User: What is the target, and where is its binding site? I have its sequence and that of a nanobody binder.

Target: MKYRVQLTHELMWDLTELSDYLVINFSETLSMKVLSELFDIFDSLAEFPYSGKDASFLMFTFEGYMYLPLKKNVVFYTINEEKKAVTLLRLFSVNEDPMQKFKEYLE

Starting nanobody: EVQLVESGGGLVKPGGSLRLSCAASGFIFSLSDMAWFRQAPGKEREFVSAIWVPGITTYARSVKGRFTISRDNAKNSLYLQMNSLRAEDTAVYYCAADNSELIETNGDDYKYWGQGTLVTVSS

This is the structural model for those sequences.
Amino acid sequence: MKYRVQLTHELMWDLTELSDYLVINFSETLSMKVLSELFDIFDSLAEFPYSGKDASFLMFTFEGYMYLPLKKNVVFYTINEEKKAVTLLRLFSVNEDPMQKFKEYLE
Amino acid sequence: EVQLVESGGGLVKPGGSLRLSCAASGFIFSLSDMAWFRQAPGKEREFVSAIWVPGITTYARSVKGRFTISRDNAKNSLYLQMNSLRAEDTAVYYCAADNSELIETNGDDYKYWGQGTLVTVSS
């Protein structure tokens, strides 16, 4: 069974900010590579939706959410088993306190 | 009413190039996600490329490096530049648009579709 992969508009803007940061501070080539790898990871959740970790282990109030701990980023997402859909919610840099940022997003 | 009209298809030899266009009307083009899909005879419709509202582009692995998606919000037009064409690129190409609250990256549940333009890659 292949899950539908859905992204919020907030996640798309997070990706745009990441792209802008990489272009300004490194190169367009690196930005394109990083975003391509992120979308490959997102596509992999269609087959392996539980490959991330249970976010409740980060904070109790994150029950029902999942996260992907990547090298420089953390991605938060949910799984809807009834609709067979994975929804990617937000992407944060590991350096910008992703737990606090996600807590604020949920509030 | 919403209309998406593809053009630019035709017969081309392997290694050649084509540029597809999609003229859009009846919705706010700049606020919509746009995509190209294709369907070869006897096969399921498959994703080719998308351009998302903030400007991010994505490509199927089979076309990455050879195809380039772009949009011109002033002309309400979507484009697909196809280079280094191969026989397996032969298909009817469809323009698709969506403005749903959630963006679905691995499906074909787009709200609006064109009628398609045929691309044939043959010696």
């Amino acid at each position: 069974m292949k899950y539908r992969v859905q992204l919020t508009h907030e996640l798309m803007w997070d990706l745009t900010e990441l792209s802008d940061y990489l272009v300004i501070n490194f190169s367009e080539t690196l930005s394109m590579k990083v975003l391509s790898e992120l979308f490959d990871i997102f596509d992999s959740l269609a087959e392996f939706p539980y490959s991330g970790k249970d976010a409740s282990f980060l904070m109790f109030t994150f029950e029902g959410y999942m996260y992907l701990p990547l090298k420089k980023n953390v991605v938060f997402y949910t799984i809807n088993e009834e609709k067979k859909a994975v929804t990617l919610l937000r992407l944060f840099s590991v350096n910008e306190d992703p737990m606090q940022k996600f807590k604020e997003y949920l509030e | 009413e919403v209309q998406l009209v593809e053009s630019g298809g035709g017969l081309v030899k392997p290694g050649g190039s084509l540029r597809l266009s999609c003229a859009a009307s009846g919705f706010i083009f700049s606020l919509s996600d746009m995509a190209w899909f294709r369907q070869a005879p006897g096969k399921e419709r498959e994703f080719v490329s998308a351009i998302w509202v903030p400007g991010i582009t994505t490509y199927a692995r089979s076309v990455k490096g050879r195809f380039t998606i772009s949009r011109d919000n002033a002309k309400n037009s979507l484009y697909l530049q196809m280079n280094s064409l191969r026989a397996e690129d032969t298909a009817v190409y469809y323009c698709a648009a969506d403005n749903s609250e959630l963006i679905e990256t691995n499906g074909d549940d787009y709200k609006y579709w064109g009628q398609g333009t045929l691309v044939t890659v043959s010696s």

Reply: The target is a RelE/ParE family toxin from a type II toxin-antitoxin system of Enterococcaceae. Its site includes the strand from R4 to L7, strand residue T87, and helical surfaces spanning H9 to S19 and L35 to A46. Numbering is sequential along each chain, with no antibody scheme. All structures and binding outcomes here are computed rather than measured.

User: Does the T105W design gain or lose affinity compared with the starting nanobody?

Reply: It gains a great deal of predicted affinity and becomes the baseline. With threonine at this CDR3 position, the nanobody cannot be placed reliably on the target. Tryptophan lies against the target's V5, L7, F39 and F42 and hydrogen-bonds to D43, while its backbone pairs with that of V5. The large ring probably anchors the loop in a hydrophobic patch between strand and helix.

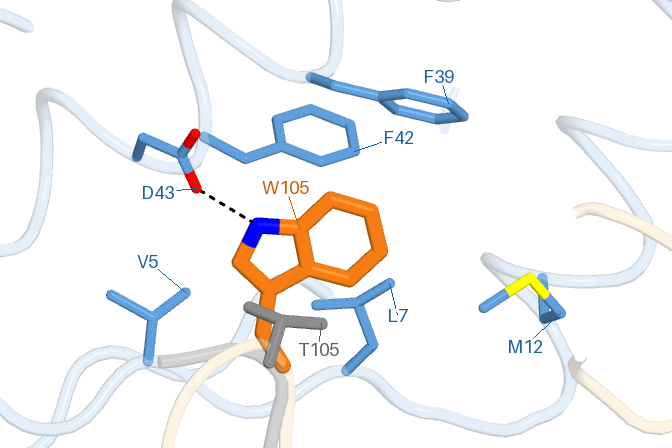
T105W, with the old side chain gray, the new one orange, and target residues including V5, L7, F39, F42 and D43 blue. Each close-up shows one of several predicted models, with close polar atoms joined by dashes; only those that persist from model to model count as bonds in the text.

User: What is the binding consequence of I103T?

Reply: Predicted binding is greatly reduced, so the baseline stands. In CDR3, I103 pairs its backbone with target L7 and rests against L7, H9 and M12. With threonine, no dependable binding arrangement emerges. A smaller, polar side chain presumably covers this largely nonpolar surface poorly.

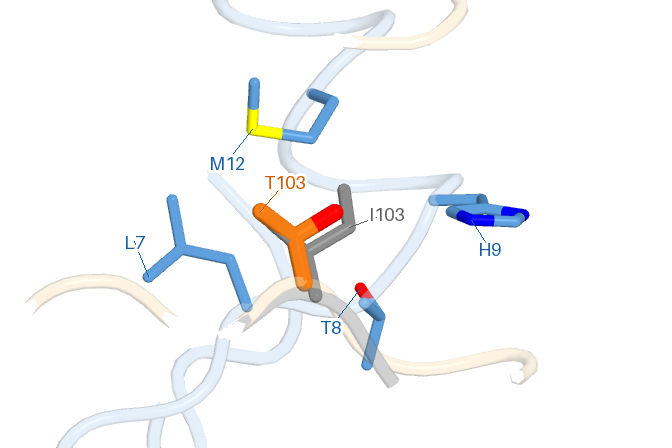
I103T beside target L7, T8, H9 and M12.

User: Is T58W a gain-of-affinity change?

Reply: No, it sharply reduces predicted affinity and is dropped. Both residues touch target F39 from CDR2, but with tryptophan the binder's I56 loses contact with target M12. The rigid ring may displace its own loop without reaching anything new.

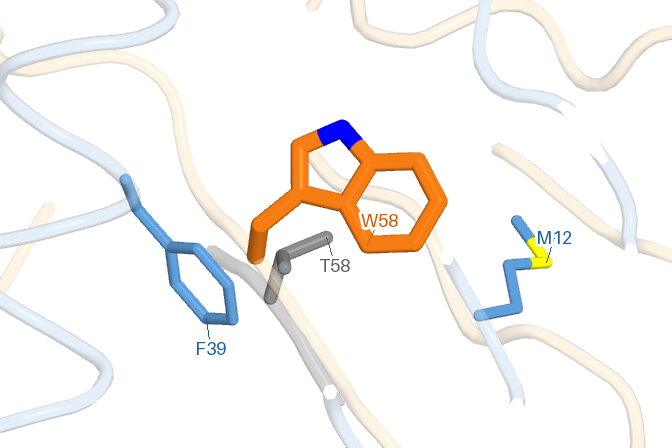
T58W with target M12 and F39.

User: Does I103V gain or lose affinity against the baseline?

Reply: It loses predicted affinity, so isoleucine stays. Valine keeps the backbone bond to target L7 and still meets L7, H9 and M12, so the contacts alone do not explain the loss. Being one carbon smaller, it may fill the space less snugly.

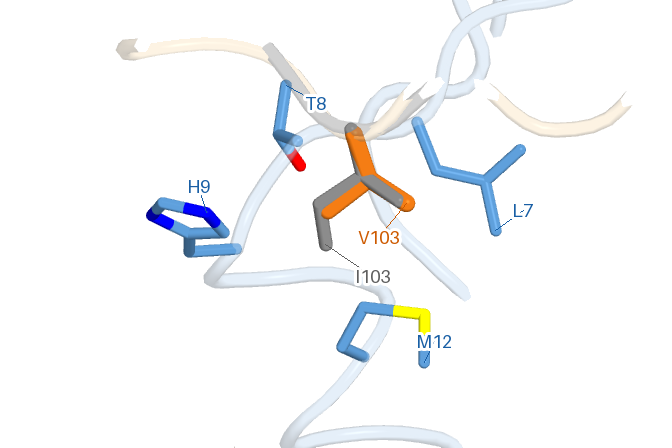
I103V beside target L7, T8, H9 and M12.

User: Summarise what T58R does to binding.

Reply: Modelled binding is enhanced, and R58 joins W105 in the baseline. Arginine preserves threonine's contact with target F39 and adds a salt bridge to D43, while the binder's N106 gains contact with target R4. A flexible chain with a positive tip seems suited to an aromatic surface bordered by an acid.

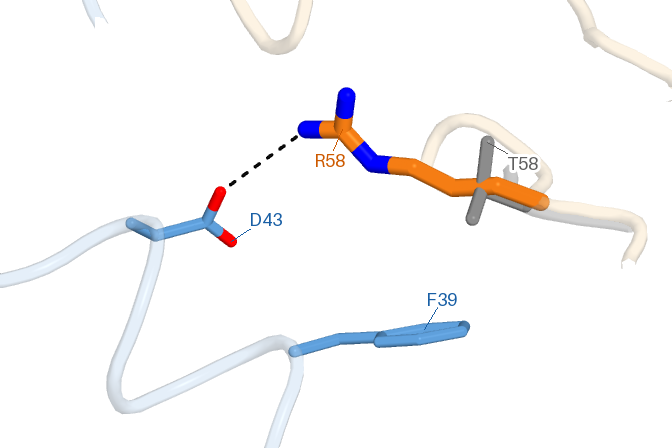
T58R with target F39 and D43.

User: Does L102Q improve affinity?

Reply: No, it reduces computed affinity and is not kept. L102 in CDR3 spans the target's Q6, T8 and T87, whereas glutamine meets only Q6. Leucine probably covers the nonpolar parts of those threonines better than an amide can.

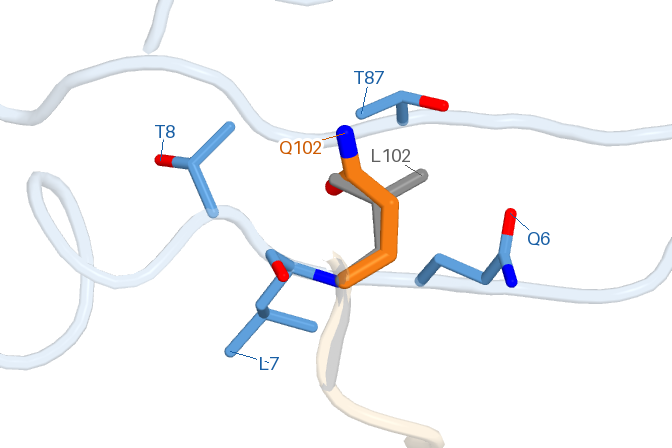
L102Q near target Q6, L7, T8 and T87.

User: Is affinity gained or lost with I56Y?

Reply: A large loss is predicted, leaving the baseline as it is. I56 in CDR2 touches the target's M12, L15 and T16, and tyrosine retains only M12. The binder's P54, R58 and S100 also lose their respective contacts with target T16, F39 and H9. New contacts from binder D33 to target H9 and binder E104 to target Q6 do not compensate. The bulky, polar-tipped ring may shift how the nanobody sits.

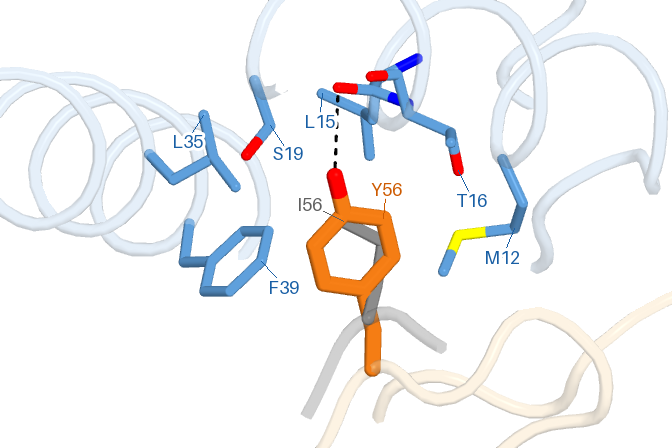
I56Y among target M12, L15, T16, S19, L35 and F39.

User: How does W52Y affect binding?

Reply: Predicted binding is greatly enhanced, and Y52 enters the baseline. Either ring at this CDR2 position leans on target M12, and the binder's E104 loses a hydrogen bond to target Q6, so the contacts do not account for the gain. Perhaps the smaller ring fits more comfortably beside the methionine.

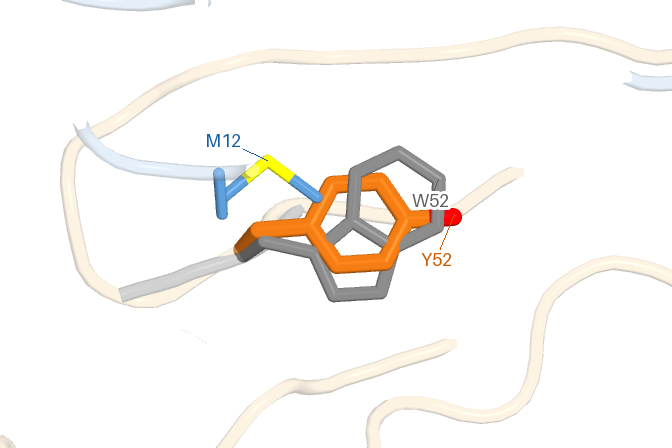
W52Y next to target M12.

User: Is N106R a gain-of-affinity change?

Reply: No, modelled affinity falls steeply, so asparagine remains. N106 in CDR3 hydrogen-bonds to the backbone of target Y3 and V5 and lies against R4 and V5. Arginine trades all this for a salt bridge to target D43. The binder's I56 and R58 also leave target F39, and its K64 loses a hydrogen bond to target S36, although its D33, I56 and E104 pick up other contacts. A short amide holding the strand appears more valuable than the new charge pair.

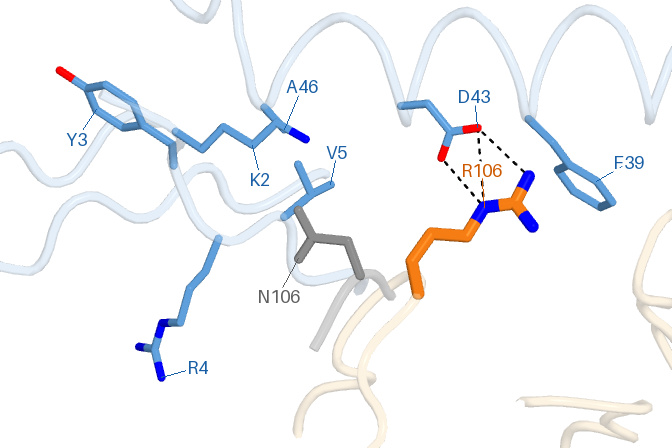
N106R with target residues including Y3, R4, V5, F39 and D43.

User: Does the P54F design gain or lose affinity?

Reply: It loses affinity in the prediction and is set aside. Both residues reach the target's M12, W13 and T16 from CDR2, but the backbone hydrogen bond between binder S100 and target H9 disappears. Proline's compact, rigid ring may help maintain a favorable loop shape.

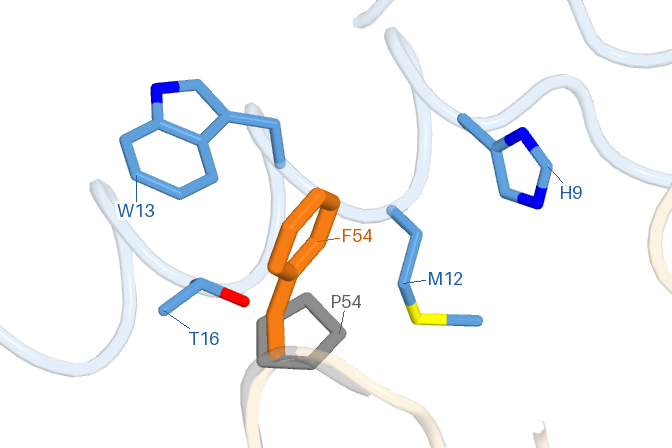
P54F beside target H9, M12, W13 and T16.

User: What is the binding consequence of L102S?

Reply: Reduced binding is predicted, and leucine stays. Serine keeps contact with target Q6 but gives up T8 and T87, as glutamine does. It is probably too short and polar to cover this patch.

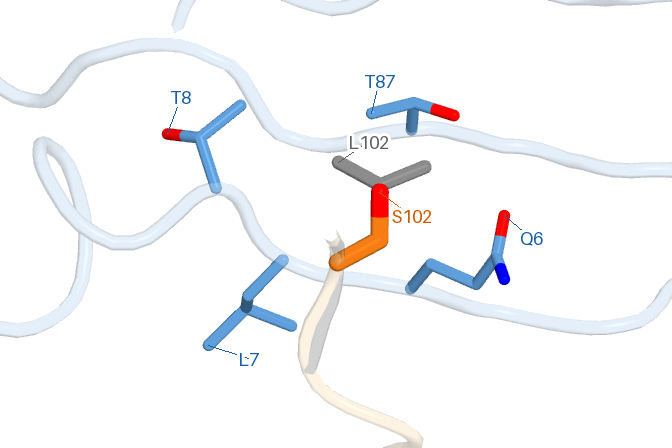
L102S near target Q6, L7, T8 and T87.

User: Does W105L raise affinity?

Reply: No, it lowers expected affinity, so the baseline keeps tryptophan. Leucine preserves the backbone pairing with target V5 and the contacts with V5, L7, F39 and F42, but touches D43 without hydrogen-bonding to it. Binder N106 loses contact with target R4, while binder I56 and E104 gain contacts with target L35 and Q6 respectively. Tryptophan's broad face and ring NH may both contribute to its advantage.

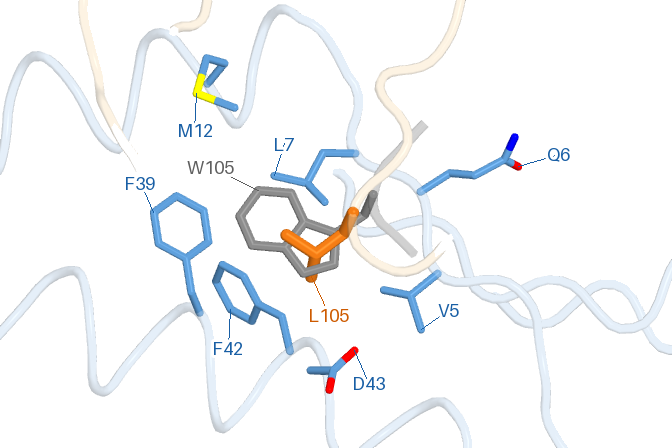
W105L with target residues including V5, L7, F39, F42 and D43.

User: Does L102Y gain or lose affinity against the baseline?

Reply: Neither; predicted affinity is about the same, and the baseline is unchanged. Like leucine, tyrosine covers the target's Q6, T8 and T87, though the binder's I56 slips away from target F39. An aromatic ring can apparently do leucine's job here.

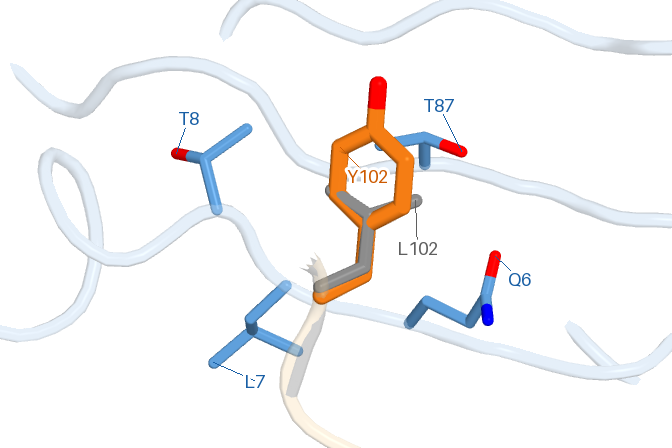
L102Y near target Q6, L7, T8 and T87.

User: Summarise the effect of L102D on binding.

Reply: Computed binding is reduced, and the change is dropped. Aspartate meets target Q6 but lacks leucine's contacts with T8 and T87. Since uncharged glutamine and serine behave similarly, lost coverage is a simpler explanation than the negative charge.

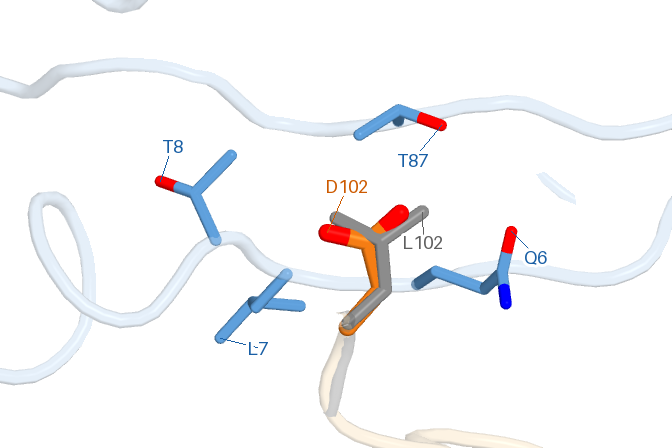
L102D near target Q6, L7, T8 and T87.

User: Is L102I a gain-of-affinity change?

Reply: No, it reduces predicted affinity, so leucine is retained. Isoleucine still touches target Q6 and T8 but exchanges T87 for L7, and the binder's E104 gains a hydrogen bond to target Q6. The two side chains are similarly hydrophobic, which suggests that shape and reach toward T87 matter.

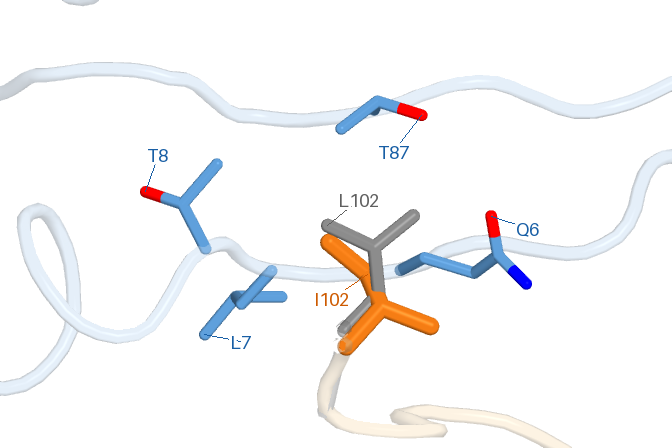
L102I near target Q6, L7, T8 and T87.

User: Is affinity gained or lost with I56F?

Reply: The prediction is a loss, and isoleucine stays. In this baseline, I56 touches the target's M12, T16 and F39, and phenylalanine extends that to L15, S19 and L35. However, binder P54 parts from target W13 and T16, and framework residue K64 loses its hydrogen bond to target S36. The ring seems to win its wider footprint at the expense of other binder residues.

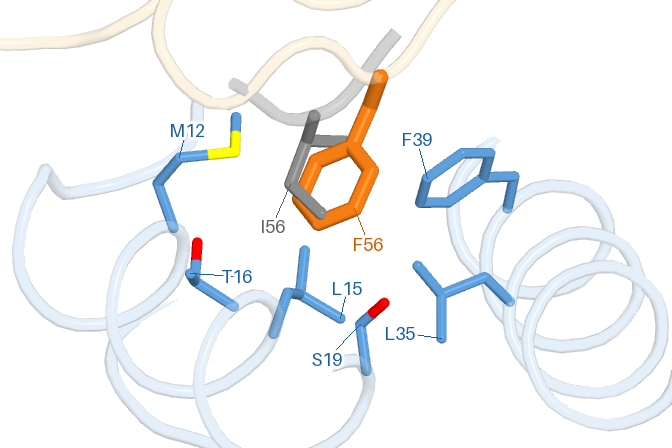
I56F among target M12, L15, T16, S19, L35 and F39.

User: What does E101D do to binding?

Reply: Predicted binding is essentially unaltered, and the baseline keeps glutamate. Either residue at this CDR3 position makes a backbone hydrogen bond to target H9, which is probably why shortening the acidic side chain matters little.

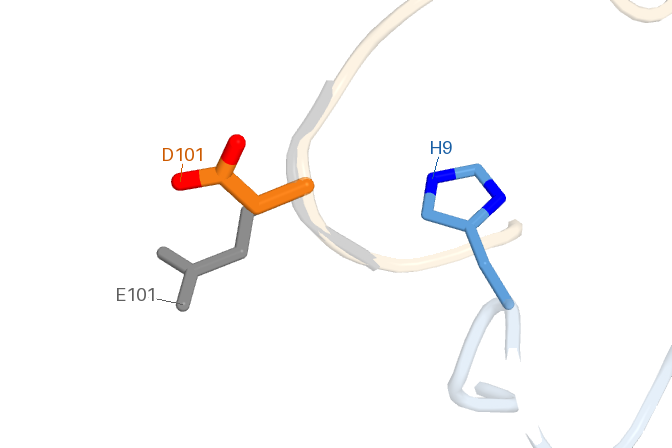
E101D next to target H9.

User: Which design is best overall?

Reply: The one carrying T105W, T58R and W52Y. It is predicted to bind far better than the start, and its interface is modelled with confidence.

Its sequence is: EVQLVESGGGLVKPGGSLRLSCAASGFIFSLSDMAWFRQAPGKEREFVSAIYVPGITRYARSVKGRFTISRDNAKNSLYLQMNSLRAEDTAVYYCAADNSELIEWNGDDYKYWGQGTLVTVSS

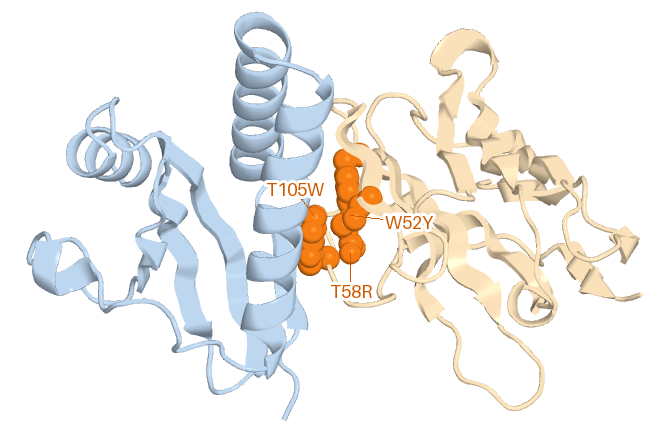
The whole final complex, with the target pale blue, the binder pale orange and the side chains that differ from the start as orange spheres.

User: What does this target want from a binder?

Reply: The predictions favor a CDR3 that runs along the target's strand, pairing backbone with V5 and L7. Binder position 105 does best with tryptophan, which covers the hydrophobic patch around target F39 and F42 and hydrogen-bonds to D43. Position 103 prefers isoleucine, 106 an asparagine that bonds to the target backbone, and 102 a leucine or tyrosine that reaches target T8 and T87. Either acid serves at 101. The binder's E104 and D109 form salt bridges with target R4, though no change tests their value.

In CDR2, the predictions favor tyrosine at 52, proline at 54 and isoleucine at 56, gathered around target M12. Arginine is preferred at 58, against target F39, although its salt bridge to D43 is absent from the final model.

On the binder, they argue against smaller side chains at 103 and 105, arginine at 106, and glutamine, serine, aspartate or isoleucine at 102. They also disfavor extra aromatic bulk in CDR2: tryptophan at 52 or 58, phenylalanine at 54, and phenylalanine or tyrosine at 56.